A lysine on one helix of the target, an AdoMet activation domain-containing protein from unclassified Elusimicrobiota, offers a binder both a greasy stem and a charged tip. Around it lie hydrophobic helix residues and the target's N-terminal strand, and a 68-residue helical minibinder is modelled across this surface. All structures and binding outcomes here are computed, and none has been measured.

Target sequence: MKMIKNFKINLRQGYIFRDLKKKKTDISENELSERLKEIHSHLKPATIYETFNLAVFGKKIDFGKSVAVSLFAGTLGKEVETLCRNEILDAALKDGLDVCKNFVLKLIQIESEQEHCELVEPTEVEPSIIFENTKILSKMDFSKIGVKFESGILTPVNTKFFVIGWVLKKKK

Starting binder sequence: SEEEEEEEAKKAVEEVKKRVREAAEKLGVSPGRFELVRELLEQLGNVDEESLKFLEDILFKAVKRMAR

Modelled complex:
Amino acid sequence: MKMIKNFKINLRQGYIFRDLKKKKTDISENELSERLKEIHSHLKPATIYETFNLAVFGKKIDFGKSVAVSLFAGTLGKEVETLCRNEILDAALKDGLDVCKNFVLKLIQIESEQEHCELVEPTEVEPSIIFENTKILSKMDFSKIGVKFESGILTPVNTKFFVIGWVLKKKK
Amino acid sequence: SEEEEEEEAKKAVEEVKKRVREAAEKLGVSPGRFELVRELLEQLGNVDEESLKFLEDILFKAVKRMAR
């Protein structure tokens, strides 16, 4: 398994602002900028990933023409949970998880290109698919990034899991 | 102190970035092929030591393969 902790996340104010305008939240760009500084200081991003053969997932997910599959998790950590929940925080956390996902995708993409593969679109998966699978848990220890799933409760709450298939590039 | 340890971690990250970029230059890796690595390097901040060793290994292997 491969893990990265304390990497840099740049929240994308433009995307967050547009999301808030769609929800008709009354906030200026300057106010959002100040709110995002506070939120950013509470982010503790971490990721873990590993690449498996397709058999690990059985029939639960159809990977099409893929020859391998990567499983990855991204978390924003627990500290941000101390902030008061509102529409602004929710929009920022949504963007932060997407930025975290894209960071992990870059890592996996670099590795897949070394094996002459390209990646398909990632698919979000429920924690139960992972934590009920002993083949996955024998290779990955999510507690190393502070993530656990106990009695149906995911900790930290700002955590997402994805799978992504590897497809061989056309050789000629 | 925590501040000294944090500064040493930042310095270690910047040294890895420098070595990866220098390797790409020495091996003649085109800017286009290096772009994904460049983007990832810009996101490295106060990455812990274990993570940094892992990233360095991946990135050097990638740079060497890009040069082929």

That lysine is Lys106. Each variant alters the working design, meaning the best binder so far, and is compared with it.

Q: Binder Val37, on helix 2, rests against target Ile110. On helix 3, Ala62 grazes target Ile110 and Gln114, and Arg65 meets Gln114. Does Val37Thr+Ala62Pro+Arg65Lys reduce the binder's affinity?

A: Yes, predicted affinity falls sharply, and the variant has no reliable pose on the target. Proline probably disrupts helix 3, but the three substitutions are not separated, so the blame is uncertain.

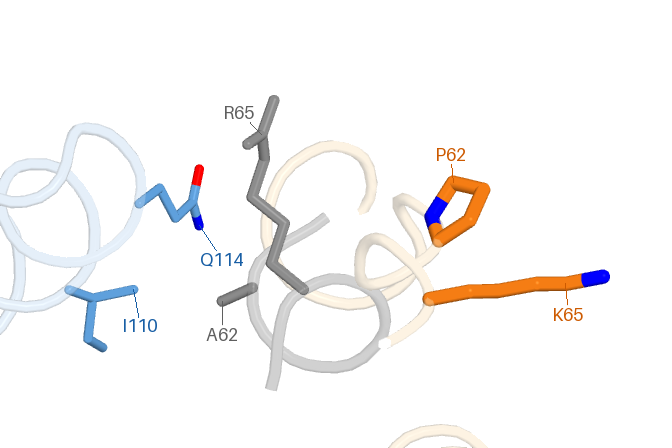
Arg65Lys and Ala62Pro are laid onto the earlier design's pose near target Ile110 and Gln114, with old side chains gray, new ones orange and target residues blue. In every panel, a dashed line is a polar contact in that particular model; the description keeps to bonds found in a majority of the models.

Q: Binder Leu36, on helix 2, lies against target Lys106, Gln109 and Ile110. What is the net effect of Leu36Ile on binding?

A: A predicted net gain, and Ile36 enters the working design. It touches the same residues, while binder Asn46 gains a backbone hydrogen bond with target Asn6 and binder Ala62 settles against Ile110. The different branching may seat the whole binder more snugly.

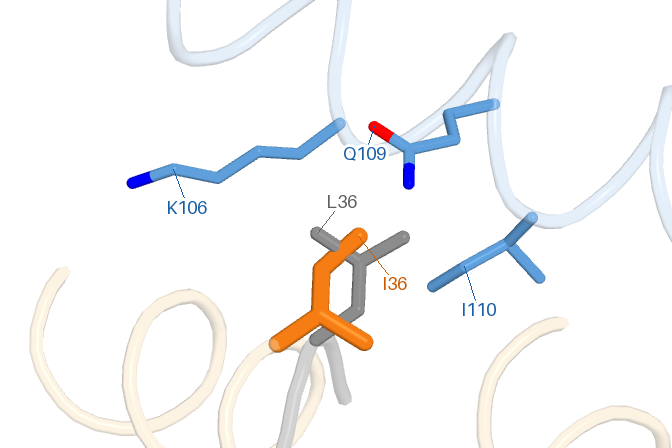
Leu36Ile is shown with target Lys106, Gln109 and Ile110.

Q: Binder Gln43, on helix 2, pairs its backbone with that of target Lys8, touches Phe103 and hydrogen-bonds to Lys106. Suppose Gln43His were present. Would this be a poorer binder?

A: Yes, it is predicted to be poorer, so glutamine stays. Histidine holds Lys8 and Phe103 and adds a bond to the Lys8 backbone, but loses the bond to Lys106. Binder Ile36 also leaves the target helix, so the cost in this design may come partly from a shift in seating.

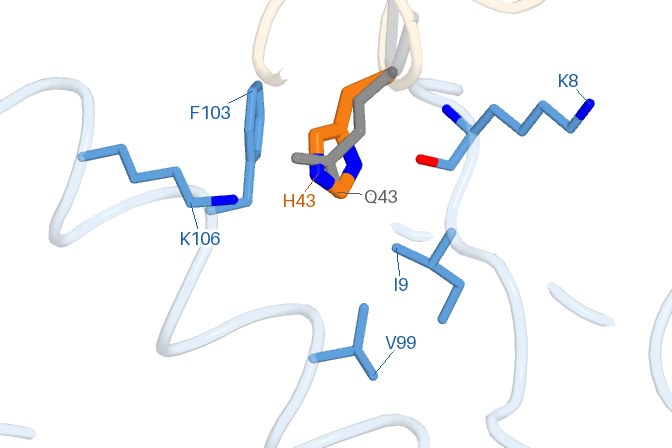
Gln43His is shown with target Lys8, Phe103 and Lys106.

Q: Binder Glu39, on helix 2, lies along target Lys106 and forms a salt bridge with it. Is the Glu39Arg variant predicted to be the better binder?

A: No, it is predicted to be worse and is dropped. Arginine still touches Lys106, but a like charge replaces the salt bridge, which probably explains the loss. Other contacts also go, including the backbone bond from binder Asn46 to target Asn6.

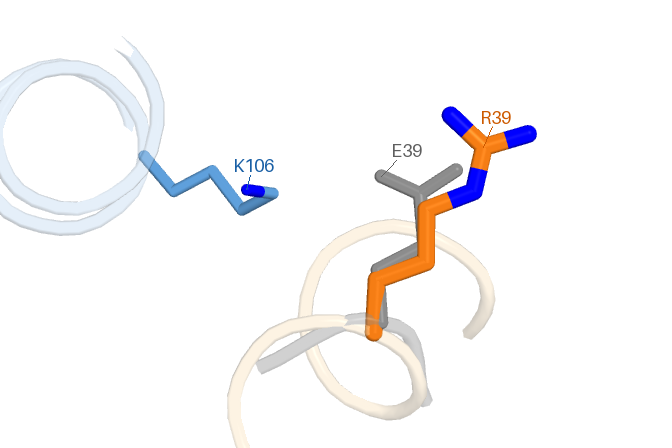
Glu39Arg is shown beside target Lys106.

Q: Binder Ile58, on helix 3, leans on target Ile110. Is Ile58Leu an upgrade?

A: Yes, a predicted upgrade, and it is carried forward. Leucine keeps Ile110 and also reaches target Leu107 and Glu111. This wider coverage seems to outweigh the contacts lost between binder Leu55 and Leu107 and between binder Ala62 and Ile110.

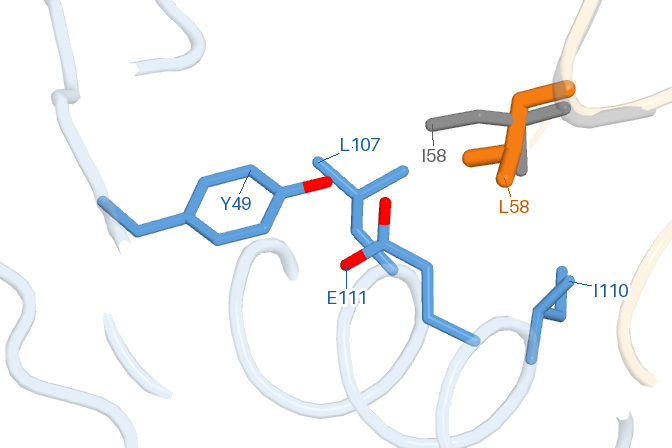
Ile58Leu is shown with target Tyr49, Leu107, Ile110 and Glu111.

Q: Binder Phe54, on helix 3, covers the target's strand residues Lys2, Ile4 and Tyr49. What is the expected affinity change for Phe54Val?

A: None to speak of, so the working design keeps phenylalanine. Valine retains Lys2 and Ile4 but misses Tyr49, with some contacts gained and lost along the target helix. A smaller hydrophobic side chain appears to be enough here.

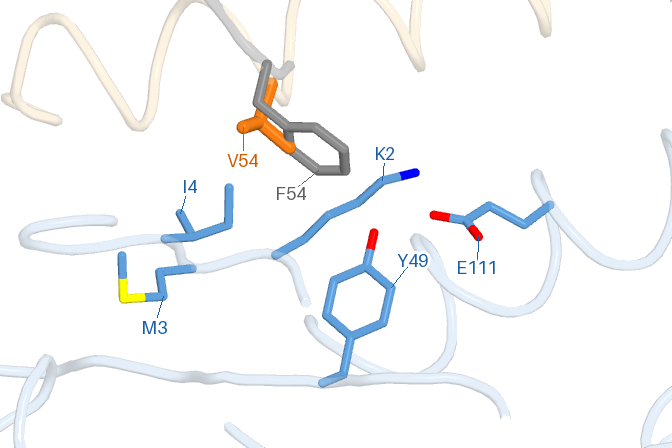
Phe54Val is shown with target Lys2, Ile4 and Tyr49.

Q: Binder Glu5, on helix 1, makes no lasting contact with the target, while Arg65 now touches target Glu113 and Gln114. Does Glu5Arg+Arg65Phe reduce affinity?

A: No, predicted affinity rises, and both substitutions are kept. Phe65 holds the same neighbours and adds target His116, while Arg5 stays out of the interface. The ring's added contact is a plausible cause, though neither substitution is tested alone.

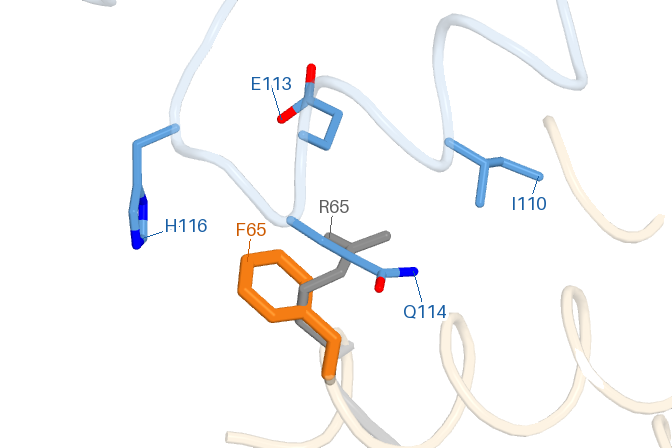
Arg65Phe is shown with target Glu113, Gln114 and His116.

Q: Binder Val47, in the loop between helices 2 and 3, shares a backbone hydrogen bond with target Asn6 and touches Phe7. Binder Gln43 engages target Lys8, Phe103 and Lys106. What is the net effect of Gln43His+Val47Pro?

A: A net loss in modelled binding, and neither is adopted. His43 lacks the bond to Lys106, and Pro47 only brushes target Lys5 and Asn6. Proline has no backbone NH to donate, which may loosen the loop, but either substitution could contribute.

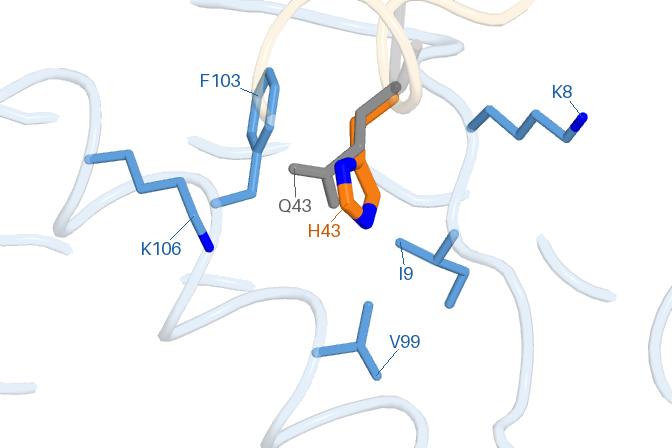
Gln43His is shown among target Lys8, Val99, Phe103 and Lys106.

Q: Binder Phe54 still sits over target Lys2, Ile4 and Tyr49. Suppose Phe54Asp were present. Would the binder become poorer?

A: Yes, far poorer by prediction, and the variant is discarded. Aspartate finds no stable contact. Binder Glu39 loses its salt bridge, and the loop loses its backbone bonds to target Asn6. A short, charged group probably prefers water to this largely nonpolar patch, even with Lys2 nearby.

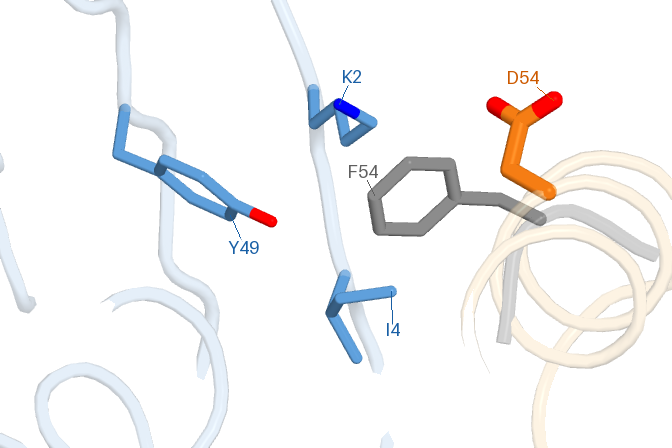
Phe54Asp is shown with target Lys2, Ile4 and Tyr49.

Q: Binder Ala23, on helix 1, has no regular partner on the target. Gln43 meets target Lys8, Phe103 and Lys106, and Val47 meets target Asn6 and Phe7. Is Ala23Leu+Gln43His+Val47Pro predicted to be the better binder?

A: No, it is predicted to be worse, and the working design stands. Again the hydrogen bond to Lys106 goes and Pro47 merely skims the target. Leu23 remains outside the interface and evidently does not rescue the pair.

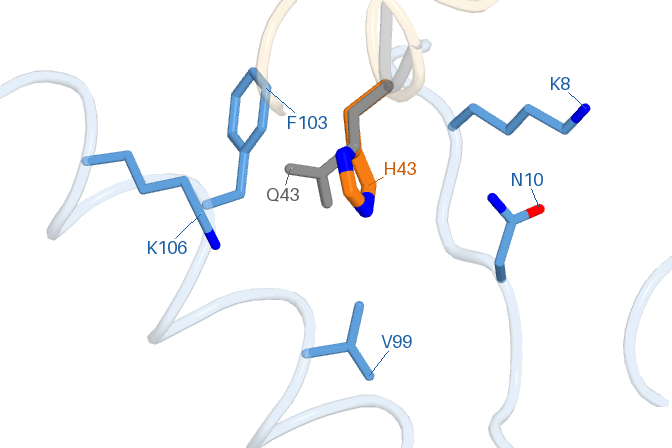
Gln43His is shown with target Lys8, Asn10, Phe103 and Lys106.

Q: The ring of binder Phe54 spans target Lys2, Ile4 and Tyr49. Is Phe54Leu an upgrade?

A: No, the prediction is more of a sidegrade, and Phe54 remains. Like valine, leucine keeps Lys2 and Ile4 and gives up Tyr49. Set beside the aspartate result, this suggests that the position needs hydrophobicity more than an aromatic ring.

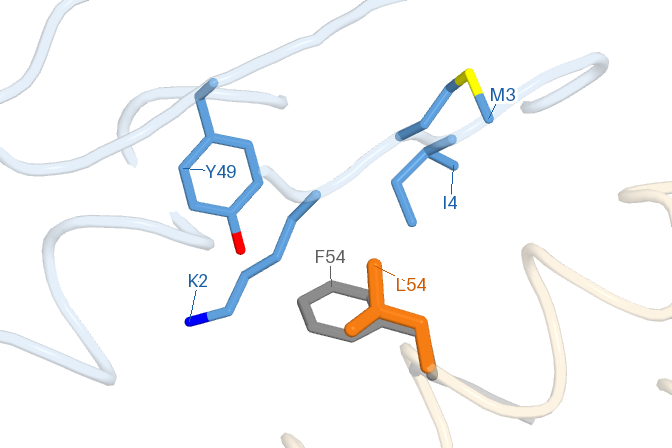
Phe54Leu is shown with target Lys2, Met3, Ile4 and Tyr49.

Q: On helix 2, binder Leu40 nestles against target Phe103, Lys106 and Leu107. Binder Arg33, like Ala23, has no persistent target contact. What is the expected affinity change for Ala23Leu+Arg33Lys+Leu40Val?

A: An increase is expected, and all three join the working design. Val40 keeps Lys106 and Leu107 but leaves Phe103, while Leu23 and Lys33 stay unengaged. Binder Asp48 gains a backbone bond with target Lys5, and binder Leu55 regains Leu107. The smaller valine may let the loop settle closer, although its effect is not isolated.

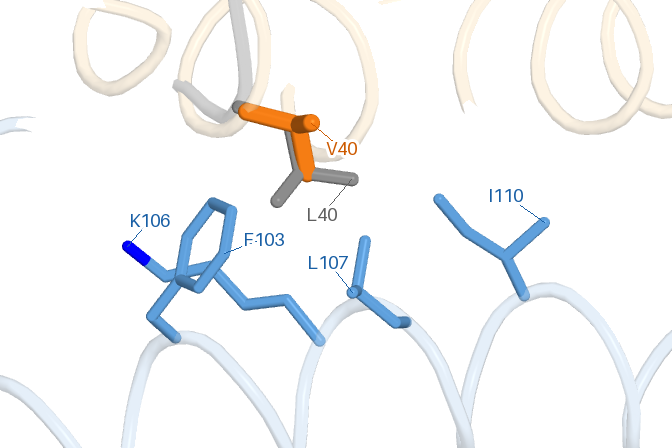
Leu40Val is shown with target Phe103, Lys106, Leu107 and Ile110.

Q: Binder Val47 still bonds to the backbone of target Asn6 and rests on Phe7. Does Val47Pro alone reduce affinity?

A: No, predicted affinity seems steady, and valine is retained. Proline makes only glancing contact with target Lys5 and Asn6, and binder Asp48 loses its backbone bond. Binder Lys61 does reach target Gln114, but the contacts do not clearly explain the tolerance.

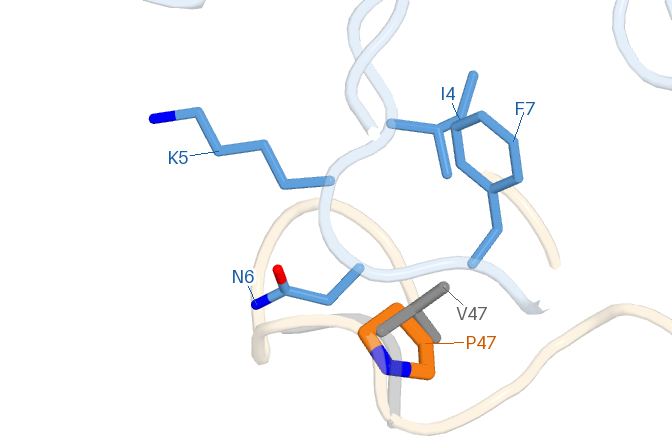
Val47Pro is shown with target Ile4, Lys5, Asn6 and Phe7.

Q: With Val40 in place, binder Gln43 still contacts target Lys8, Phe103 and Lys106, and binder Val47 contacts target Asn6 and Phe7. What is the net effect of Gln43His+Val47Pro now?

A: A computed net loss, so the pair is set aside. Target Lys106 loses its hydrogen bond from position 43, its salt bridge with binder Glu39 and its contact with Val40. The loop also loses backbone bonds. Since Val47Pro alone is tolerated, histidine seems to tip the balance.

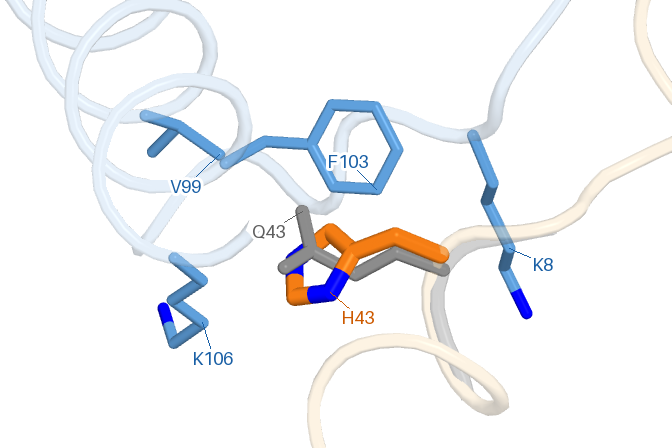
Gln43His is shown near target Lys8, Val99, Phe103 and Lys106.

Q: Binder Leu55, on helix 3, touches both Ile4 on the target's strand and Leu107 on its helix. Suppose Leu55Phe were present. Would this be a poorer binder?

A: Yes, a much poorer one in the model, so leucine stays. Phenylalanine adds target Lys2 and Tyr49, but binder Phe54 loses Ile4, and binder Val47 and Asp48 lose their backbone bonds. The ring probably crowds this junction and pries the loop away.

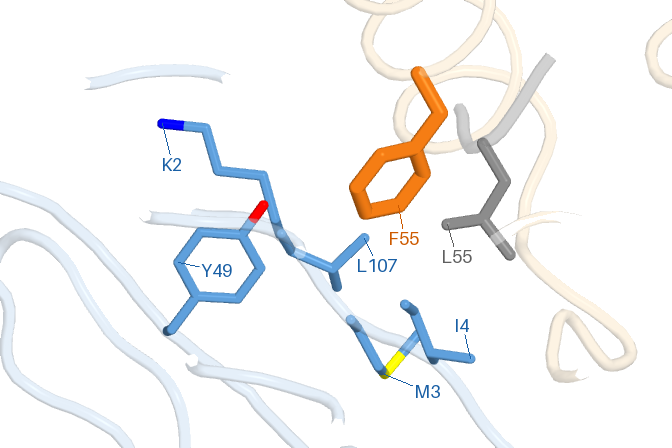
Leu55Phe is shown with target Lys2, Ile4, Tyr49 and Leu107.

Q: Binder Ser51, on helix 3, touches target Ile4 and hydrogen-bonds to the backbone of Lys5. Is the Ser51Tyr variant predicted to be the better binder?

A: No, it is predicted to be worse and is not kept. Tyrosine lies across target Met3, Ile4 and Lys5 without that hydrogen bond. Binder Asp48 loses its backbone bond, and binder Phe54 parts from target Ile4 and Tyr49. A small polar residue seems to fit better this close to the strand.

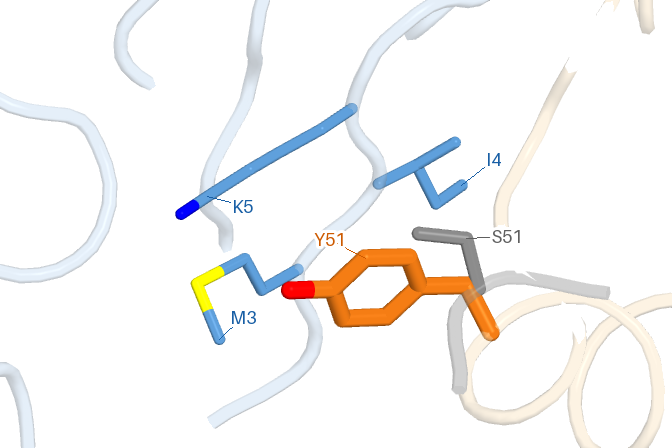
Ser51Tyr is shown with target Met3, Ile4 and Lys5.

Q: Binder Gln43 continues to link target Lys8 with Phe103 and Lys106. Is Gln43His alone an upgrade on the present working design?

A: No, it is a predicted sidegrade, and Gln43 stays. Histidine keeps Lys8 and Phe103, trading the Lys106 bond for another to the Lys8 backbone. This time binder Ile36 keeps its contacts, so the cost of histidine appears to depend on the surrounding design. Here Gln43His and Val47Pro are each tolerated alone but unfavorable together.

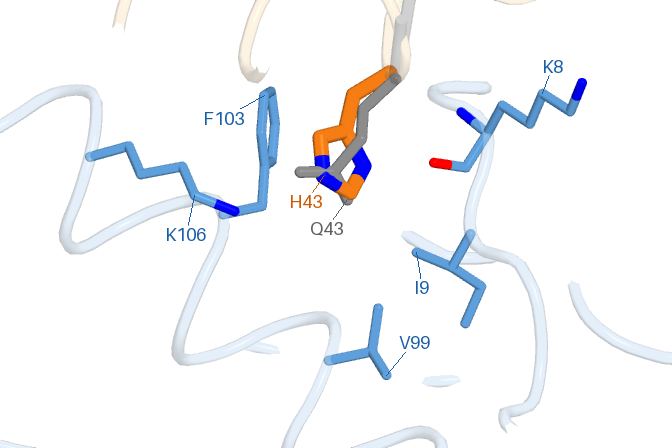
Gln43His is shown with target Lys8, Ile9, Phe103 and Lys106.

Q: Binder Leu55 bridges target Ile4 and Leu107. What is the expected affinity change for Leu55Trp?

A: A large decrease is expected, and Leu55 is retained. Tryptophan keeps both partners and reaches target Phe103, but binder Asn46 and Val47 lose their backbone bonds to target Asn6, and Val47 leaves Phe7. As with phenylalanine, extra bulk seems to gain local contact at the loop's expense.

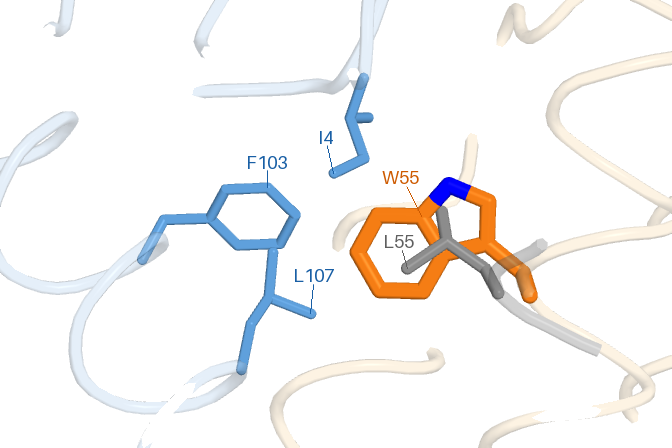
Leu55Trp is shown with target Ile4, Phe103 and Leu107.

The best design overall carries Glu5Arg+Ala23Leu+Arg33Lys+Leu36Ile+Leu40Val+Ile58Leu+Arg65Phe. It is predicted to bind far better than the starting binder, and its interface is modelled with confidence.

Final binder sequence: SEEEREEEAKKAVEEVKKRVRELAEKLGVSPGKFEIVREVLEQLGNVDEESLKFLEDLLFKAVKFMAR

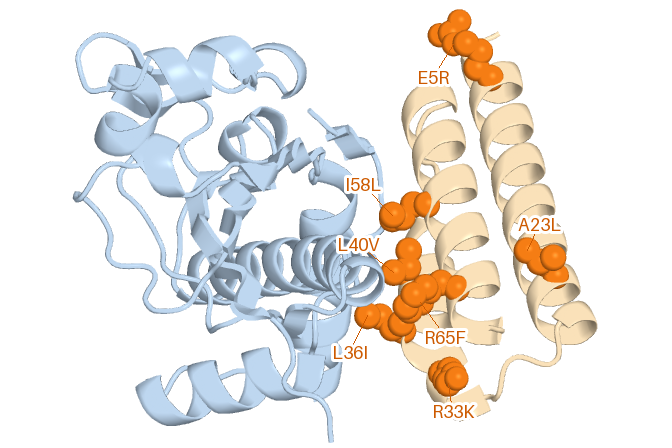
The whole final complex is shown with the target pale blue, the binder pale orange and the side chains that differ from the start as orange spheres.

Along the target helix, the predictions favor branched hydrophobic side chains: binder Ile36, Val40 and Leu58 cover the face running from Lys106 to Glu111. Binder Phe65 extends the interface to target His116, although it and Val40 are supported only in combination with other substitutions. Target Lys106 is best served by an acid at binder position 39 and a hydrogen-bonding glutamine at 43, where histidine at best breaks even.

Along the target's N-terminal stretch, the predictions favor backbone pairing of binder Asn46, Val47 and Asp48 with target Lys5 and Asn6. Beside that loop they favor a small polar Ser51, a hydrophobic residue of flexible size at 54, and leucine at 55. They argue against a positive charge at 39, an acid at 54, large rings at 51 or 55, His43 combined with Pro47, and probably proline within helix 3. Added side-chain bulk is not expected to pay when it costs the loop its backbone hydrogen bonds.